Researcher: A phenylalanine sits on a helix of the target, between a loop and a cluster of charged residues. The target is DNA polymerase subunit beta from Cyanobacteriota, possibly one domain of it, and the design is a helical minibinder.

Target sequence: MTTEISDRTSNESHYRQIYHRLGTTPEQLAQFCQRWQIVELSLFGSILRDDFNMNSDVDLLVTFKPNHSWGLEFIQMREQLSTLFNRPVDLMTRQSIINSPNILRRENILDSAEVIYVQKLEFILSQES

Starting binder: NVEEKREVVEILQVILIALKALLDKLEEVYGKEAPITQEIRKIHKNVFLIWADAYVEEQKAERRAANQ

A model of the two together, with the target as the first chain:
């Protein structure tokens, strides 16, 4: 009981700090993700570390809904996120990182990434690939 | 170098645009579930992933060059 309560309270404080660094709210980010059919969004890089500062960019991993076929709209997504966070954004797909032949880069990013948005599962399970 | 990375990104963008147009036409003519449509959707997704990674690396290279 204490561990579960402590985890919830600590998680709320942790996410509040993350969103403070991002300069946005969970509601605004969720609206963005829903509009762009994002099912999972994760942070990695300096935003999760103590050396994060006013000159840091925001590194993101994105996963889209199955059967999604975005193309150059990816550029628009990145630009809109950069505006939302008032910072440069490096937007990468999780699949591109998984497919990377650079094992060290892949492991560093995937092991350190922290999920900040997840779409509810009932929408995902109702869709066939 | 940055200029060569930019050229790779630009070529991939042309390819991606053409694949999207082809995919849209195949969906219209044959339907979303036709084997040819499914195969081209796979190719489009793979090219999109390659392009997105190249685009991010090109953007990082431009920022590093601007910083010094």
């Amino acid at each position: 009981m204490t561990t579960e309560i402590s985890d919830r309270t600590s998680n709320e404080s942790h996410y509040r700090q993350i969103y403070h660094r991002l300069g946005t709210t969970p509601e605004q980010l969720a609206q963005f993700c829903q509009r762009w059919q994002i099912v999972e969004l994760s942070l990695f890089g300096s935003i999760l570390r103590d050396d994060f500062n006013m000159n840091s960019d925001v590194d993101l991993l994105v996963t889209f809904k199955p059967n999604h076929s975005w193309g150059l709209e990816f550029i628009q997504m990145r630009e809109q996120l950069s505006t939302l966070f008032n910072r440069p954004v490096d937007l990468m797909t999780r699949q591109s990182i998984i497919n990377s032949p650079n094992i060290l880069r892949r492991e560093n990013i995937l092991d350190s990434a922290e999920v900040i948005y997840v779409q509810k599962l009932e929408f995902i399970l109702s869709q066939e690939s | 170098n940055v200029e060569e990375k930019r050229e790779v990104v630009e070529i991939l963008q042309v390819i991606l645009i053409a694949l999207k147009a082809l995919l849209d036409k195949l969906e219209e003519v044959y339907g979303k579930e036709a084997p040819i449509t499914q195969e081209i959707r796979k190719i489009h997704k793979n090219v999109f992933l390659i392009w997105a990674d190249a685009y991010v690396e090109e953007q990082k290279a431009e920022r590093r060059a601007a910083n010094q």

Modeller: That is target Phe74. The binder's second helix lies across it, while the first meets target Gly71 and Leu72. All structures and binding effects here are computed predictions, not laboratory measurements. Each trial edits the best binder so far, called the parent.

Researcher: With isoleucine in place of Leu16, asparagine in place of Tyr55 and glutamine in place of Lys60, does the binder retain, exceed or fall short of the parent's binding?

Modeller: It is predicted to fall far short. In the parent, Leu16 touches target Gly71, Lys60 meets target Asp90, and Tyr55 rests on target Ile75 while hydrogen-bonding to Arg78. The variant has no reliable placement. Losing the tyrosine ring may matter, but no edit is isolated.

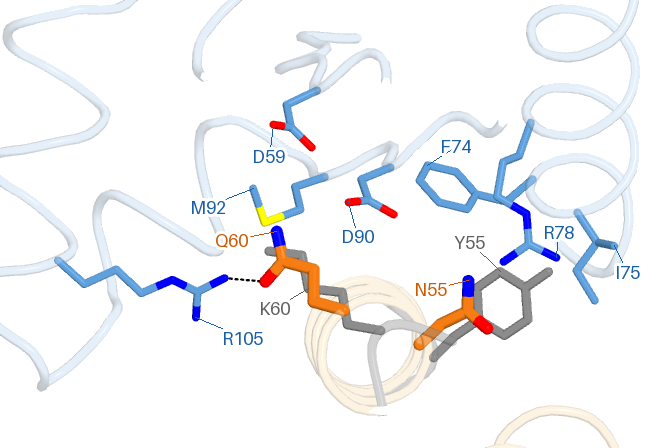
Glutamine in place of Lys60 and asparagine in place of Tyr55 near target Ile75, Arg78 and Asp90, with old side chains gray, new ones orange and target residues blue. The close-ups each come from a single predicted structure, whose polar contacts are dashed; only those that persist from model to model count as bonds in the text.

Researcher: Does asparagine in place of Lys45 make this a weaker binder?

Modeller: No, a stronger one in the prediction, so it becomes the parent. Lys45, on the second helix, has no steady partner, and asparagine only grazes target His68. That hardly explains the gain.

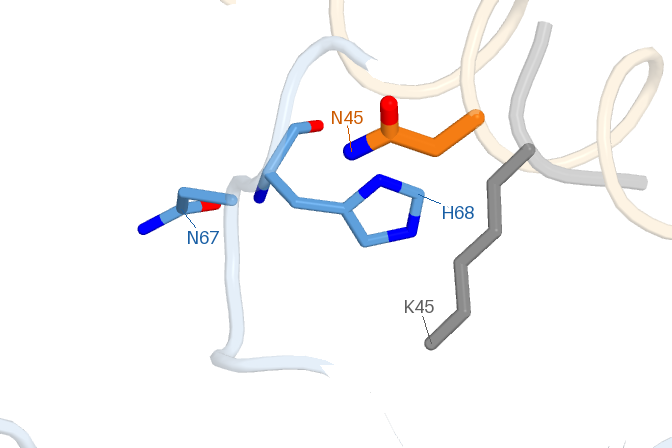
Asparagine in place of Lys45, near target Asn67 and His68.

Researcher: Suppose the binder has glutamate in place of Gln13, asparagine in place of Leu49 and tyrosine in place of Gln59. What happens?

Modeller: Binding is expected to improve, and all three edits carry forward. Binder position 13 stays against target Leu72. Asn49 hydrogen-bonds to target Thr93, which leucine only touches, and Tyr59 preserves glutamine's hydrogen bond and contact with target Arg78. Binder Lys20 also gains a hydrogen bond to the target's Ser69 backbone, and binder Arg63 reaches target Pro88. The added polar pairing may help, though the credit is shared.

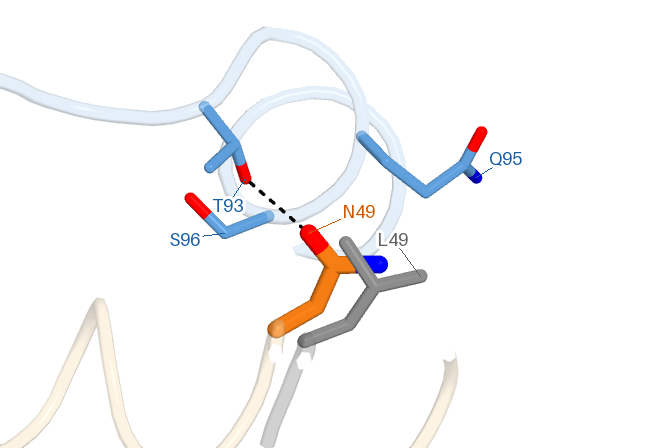
Asparagine in place of Leu49, near target Thr93, Gln95 and Ser96.

Researcher: Are phenylalanine in place of Glu57 and aspartate in place of Arg63 likely to hurt the interaction?

Modeller: Yes, the predicted harm is large. Glu57 only brushes target Arg105, and phenylalanine finds no steady partner. Arg63 forms salt bridges with target Asp57 and Asp90, which aspartate loses and would probably repel. Binder Lys60 gains a bridge to Asp90, apparently too little compensation.

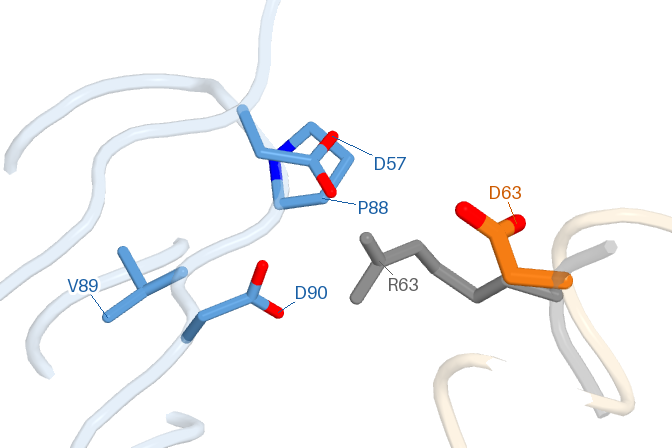
Aspartate in place of Arg63, near target Asp57, Pro88 and Asp90.

Researcher: Briefly: aspartate in place of Glu13, valine in place of Arg63, and binding?

Modeller: Severely impaired, as modelled. The binder adopts a different pose, with position 13 leaving target Leu72 for target Ser13, His14 and Tyr15. Valine keeps none of arginine's contacts. Losing those salt bridges may unseat the binder, though the shorter acid could contribute.

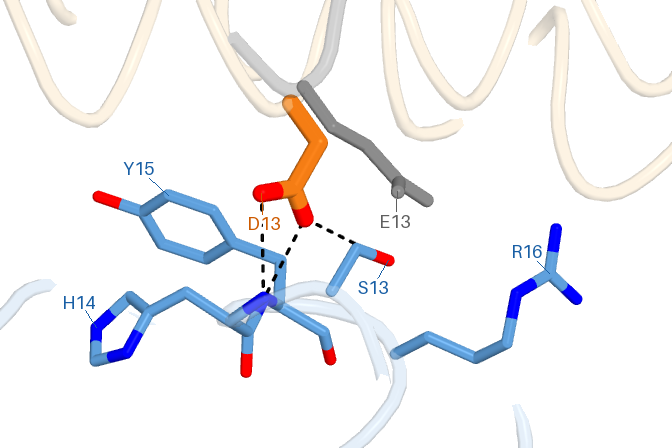
Aspartate in place of Glu13, near target Ser13, His14 and Tyr15, with the old binder laid onto the new pose.

Researcher: Explain how leucine in place of Asn49, tryptophan in place of Tyr59 and asparagine in place of Arg63 change binding.

Modeller: They sharply erode predicted binding, leaving no dependable pose. The parent's residues hydrogen-bond to target Thr93 and Arg78 and pair with the two target aspartates. Leucine's side chain cannot hydrogen-bond and asparagine has no charge, so several losses may add up.

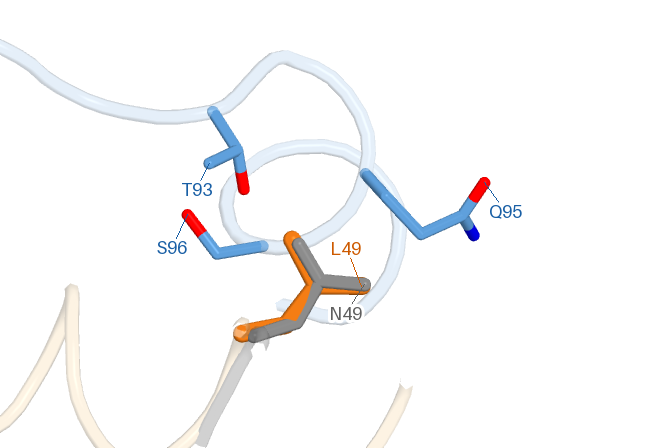
Leucine in place of Asn49, near target Thr93, Gln95 and Ser96, with the variant laid onto the parent's pose.

Researcher: Does glutamate in place of Asp53 retain, exceed or fall short of the parent's binding?

Modeller: It falls short in the prediction. Aspartate skims target Ser96, and the longer glutamate makes fuller contact with the same charge. The contacts do not explain the decline.

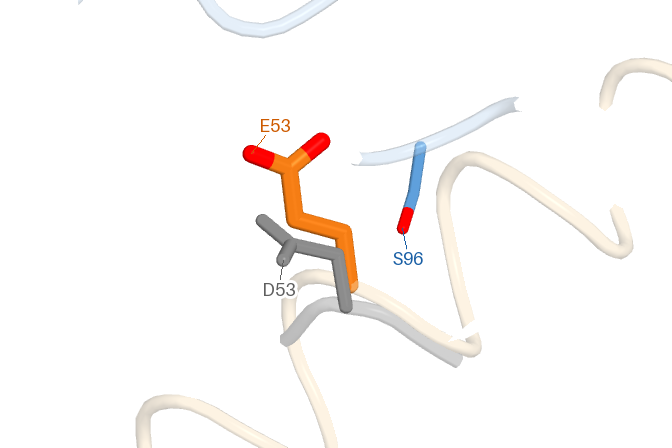
Glutamate in place of Asp53, beside target Ser96.

Researcher: Do methionine in place of Phe48 and serine in place of Ala52 make the binder weaker?

Modeller: Yes, much weaker as computed, with no settled pose. Phe48 nestles among target Phe64, His68, Trp70, Gly71 and Phe74, and Ala52 also touches Phe74. A flexible chain probably fills this aromatic pocket less well, while serine brings a hydroxyl to a nonpolar contact. Either could be responsible.

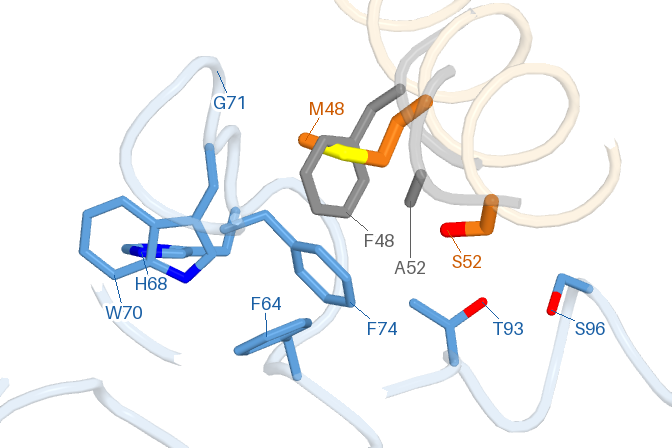
Methionine in place of Phe48 and serine in place of Ala52, near target Phe64, Trp70 and Phe74.

Researcher: Suppose it has aspartate in place of Glu13, tyrosine in place of Asn45 and valine in place of Tyr59. What happens?

Modeller: Binding is expected to weaken greatly, and the placement becomes uncertain. In this parent, Glu13 touches target Leu72, Asn45 hydrogen-bonds to the target's Pro66 backbone, and Tyr59 holds target Arg78. Valine cannot supply that hydrogen bond to arginine, and the new tyrosine might crowd the target loop.

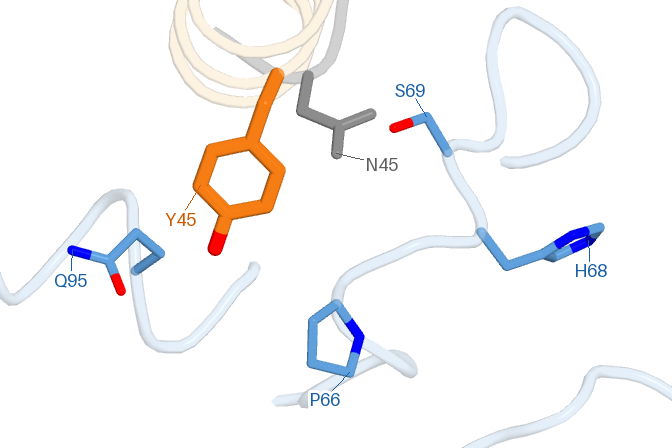
Tyrosine in place of Asn45, near target Pro66, His68 and Ser69.

Researcher: Is methionine in place of Tyr55 likely to hurt the interaction?

Modeller: Yes, badly, according to the prediction, which gives no trustworthy pose. Tyr55 lies against target Phe74, Ile75 and Arg78 and hydrogen-bonds to that arginine. Methionine has neither ring nor hydroxyl, so this single edit suggests that hydrophobicity alone is insufficient here.

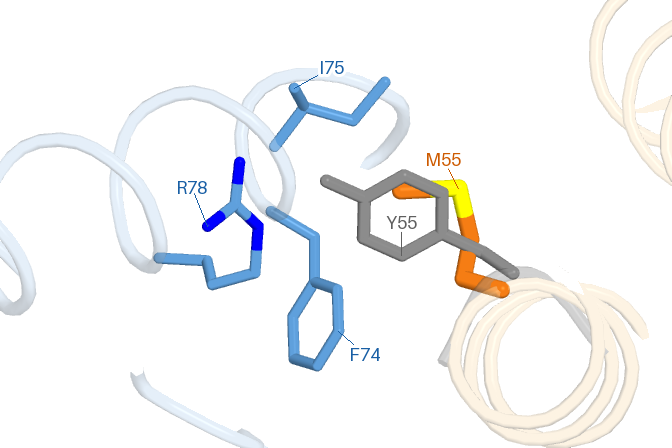
Methionine in place of Tyr55, near target Phe74, Ile75 and Arg78, with the variant laid onto the parent's pose.

Researcher: Briefly: arginine in place of His44, histidine in place of Phe48, threonine in place of Ala52, and binding?

Modeller: Heavily impaired in the model, with no clear placement. The parent's His44 touches target Ser69, while Phe48 and Ala52 flank target Phe74. Histidine may be too polar for the aromatic pocket, and branched threonine too bulky for alanine's space, but their effects cannot be separated from arginine's.

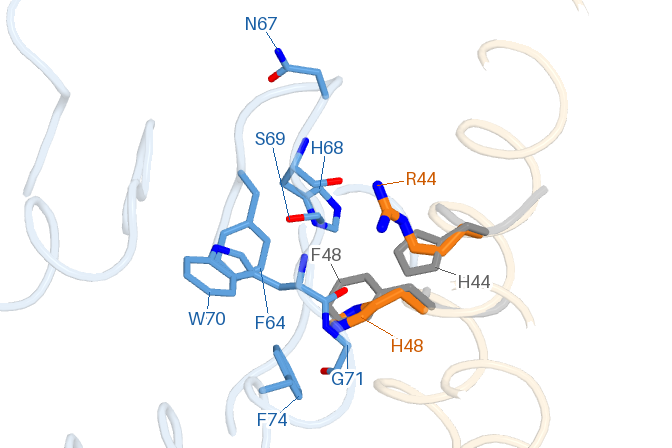
Histidine in place of Phe48 and arginine in place of His44, near target Ser69, Trp70 and Phe74, with the variant laid onto the parent's pose.

Researcher: Explain how glutamine in place of Glu13, tyrosine in place of Trp51 and lysine in place of Arg64 change binding.

Modeller: They greatly erode computed binding, and no reliable pose emerges. Trp51 covers target Leu72, Phe74 and Ile75. Binder Arg64 has no steady contact, and Gln13 already touches Leu72 in the starting design, so suspicion falls on losing the tryptophan.

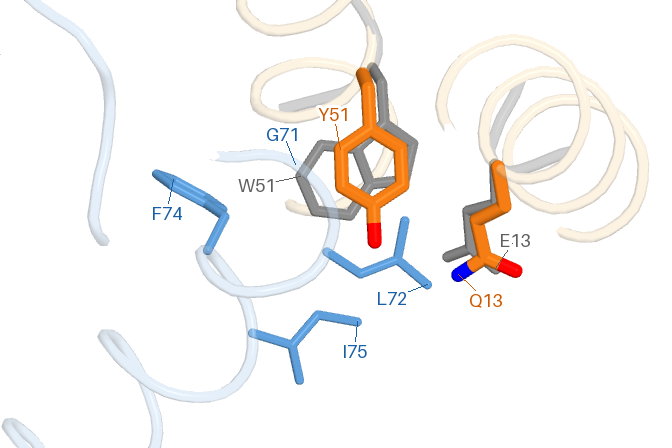
Tyrosine in place of Trp51 and glutamine in place of Glu13, near target Leu72, Phe74 and Ile75.

Researcher: With leucine in place of Phe48 and serine in place of Tyr59, does binding match, exceed or fall short of the parent's?

Modeller: It is predicted to fall far short, without a credible pose. Leucine lacks the flat face that phenylalanine offers the aromatic pocket, and serine is probably too short to reach target Arg78 as tyrosine does.

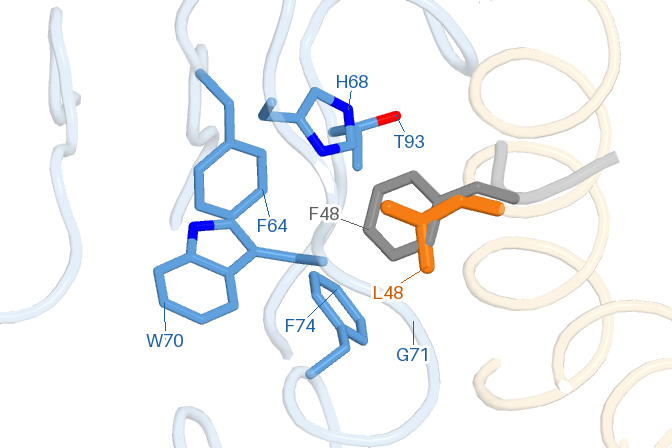
Leucine in place of Phe48, near target Phe64, Trp70 and Phe74, with the variant laid onto the parent's pose.

Researcher: Does tyrosine in place of Trp51, alone, make the binder weaker?

Modeller: Yes, far weaker as modelled. This edit by itself leaves the pose unresolved. Tryptophan's double ring spans target Leu72, Phe74 and Ile75, and a smaller ring with a polar tip presumably covers that hydrophobic patch poorly.

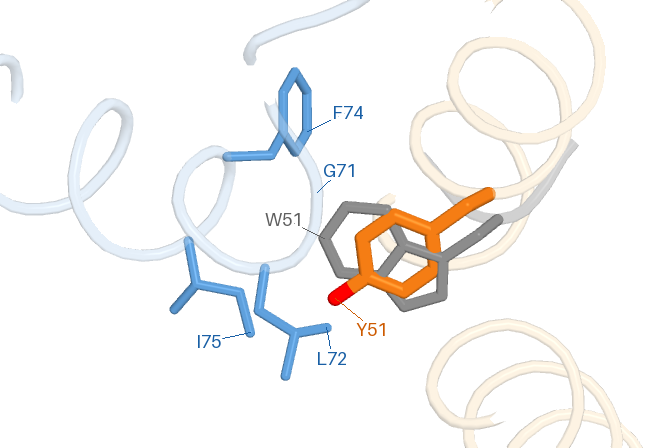
Tyrosine in place of Trp51, near target Gly71, Leu72, Phe74 and Ile75.

Researcher: Suppose it has histidine in place of Asn45, leucine in place of Asn49 and histidine in place of Tyr55. What happens?

Modeller: Binding is expected to weaken. His45 loses the bond to target Pro66 and only grazes His68. Leu49 loses the bond to target Thr93, though its backbone bonds to Ser96. His55 keeps target Ile75 and the Arg78 hydrogen bond but gives up Phe74, so a polar ring may partly substitute for tyrosine. Binder Leu16 also leaves target Gly71, and binder Tyr59 loses its bond to Arg78.

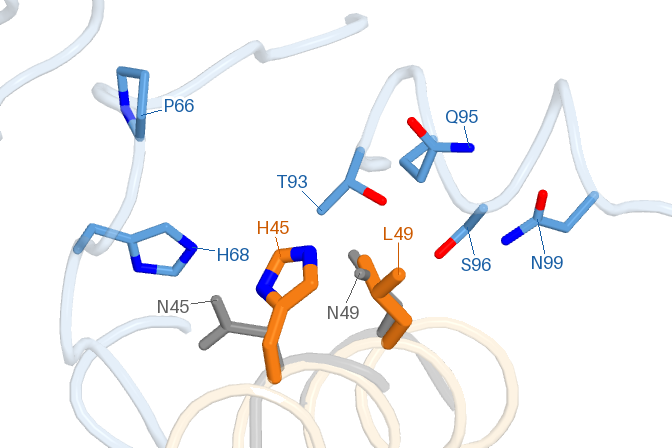
Leucine in place of Asn49 and histidine in place of Asn45, near target Pro66, His68, Thr93 and Ser96.

Researcher: Are glutamine in place of Lys20, aspartate in place of Asn45 and glutamine in place of Tyr59 likely to hurt?

Modeller: Yes, severely in the prediction, with no firm placement. Lys20 and Asn45 hydrogen-bond to the target backbone at Ser69 and Pro66. Aspartate cannot donate as asparagine does, and glutamine lacks lysine's reach and charge. Gln59 bonds to target Arg78 in an earlier parent, so the loop contacts seem the likelier cause.

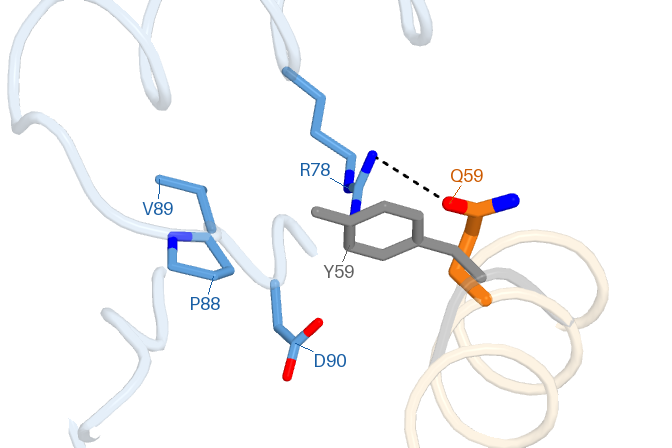
Glutamine in place of Tyr59, near target Arg78, Pro88 and Asp90.

Researcher: Briefly: isoleucine in place of Leu16, tyrosine in place of Asn49, and binding?

Modeller: Greatly improved, as predicted, and both edits are kept. Ile16 retains target Gly71 and adds Leu72. Tyr49 trades the hydrogen bond with target Thr93 for one with His68, lies against Thr93 and Gln95, and bonds through its backbone to Ser96. Binder His44 loses target Ser69. Tyrosine's length plausibly lets it bridge two parts of the site, though isoleucine may share the credit.

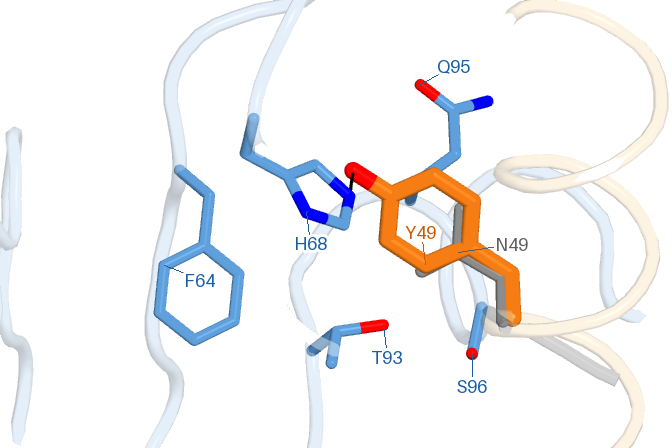
Tyrosine in place of Asn49, near target His68, Thr93, Gln95 and Ser96.

Researcher: Which design is best overall?

Modeller: That one, with a confidently modelled interface and far better predicted binding than the start. It carries Glu13, Ile16, Asn45, Tyr49 and Tyr59.

Final binder: NVEEKREVVEILEVIIIALKALLDKLEEVYGKEAPITQEIRKIHNNVFYIWADAYVEEYKAERRAANQ

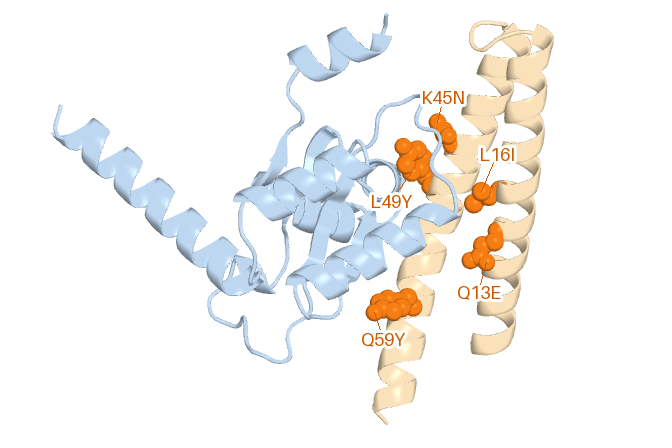
The final complex, with the target pale blue, the binder pale orange and side chains that differ from the start as orange spheres.

Researcher: What does this target want from a binder?

Modeller: The predictions favor an aromatic core around target Phe74, made of binder Phe48, Trp51 and Tyr55, with little Ala52 alongside. Single edits support Trp51 and Tyr55, whereas the evidence for Phe48 and Ala52 comes from combinations.

Around that core, they favor hydrogen-bonding side chains: binder Lys20, Asn45 and Tyr49 facing the target loop, and Tyr59 facing target Arg78. Binder Ile16 and Ile17 provide hydrophobic contact with target Leu72, and binder Arg63 supplies positive charge for target Asp57 and Asp90.

They disfavor shrinking or removing the core rings and lengthening binder Asp53 to glutamate. Replacing Arg63 also looks best avoided, since every variant without it is predicted to bind much worse, although each carries other edits too.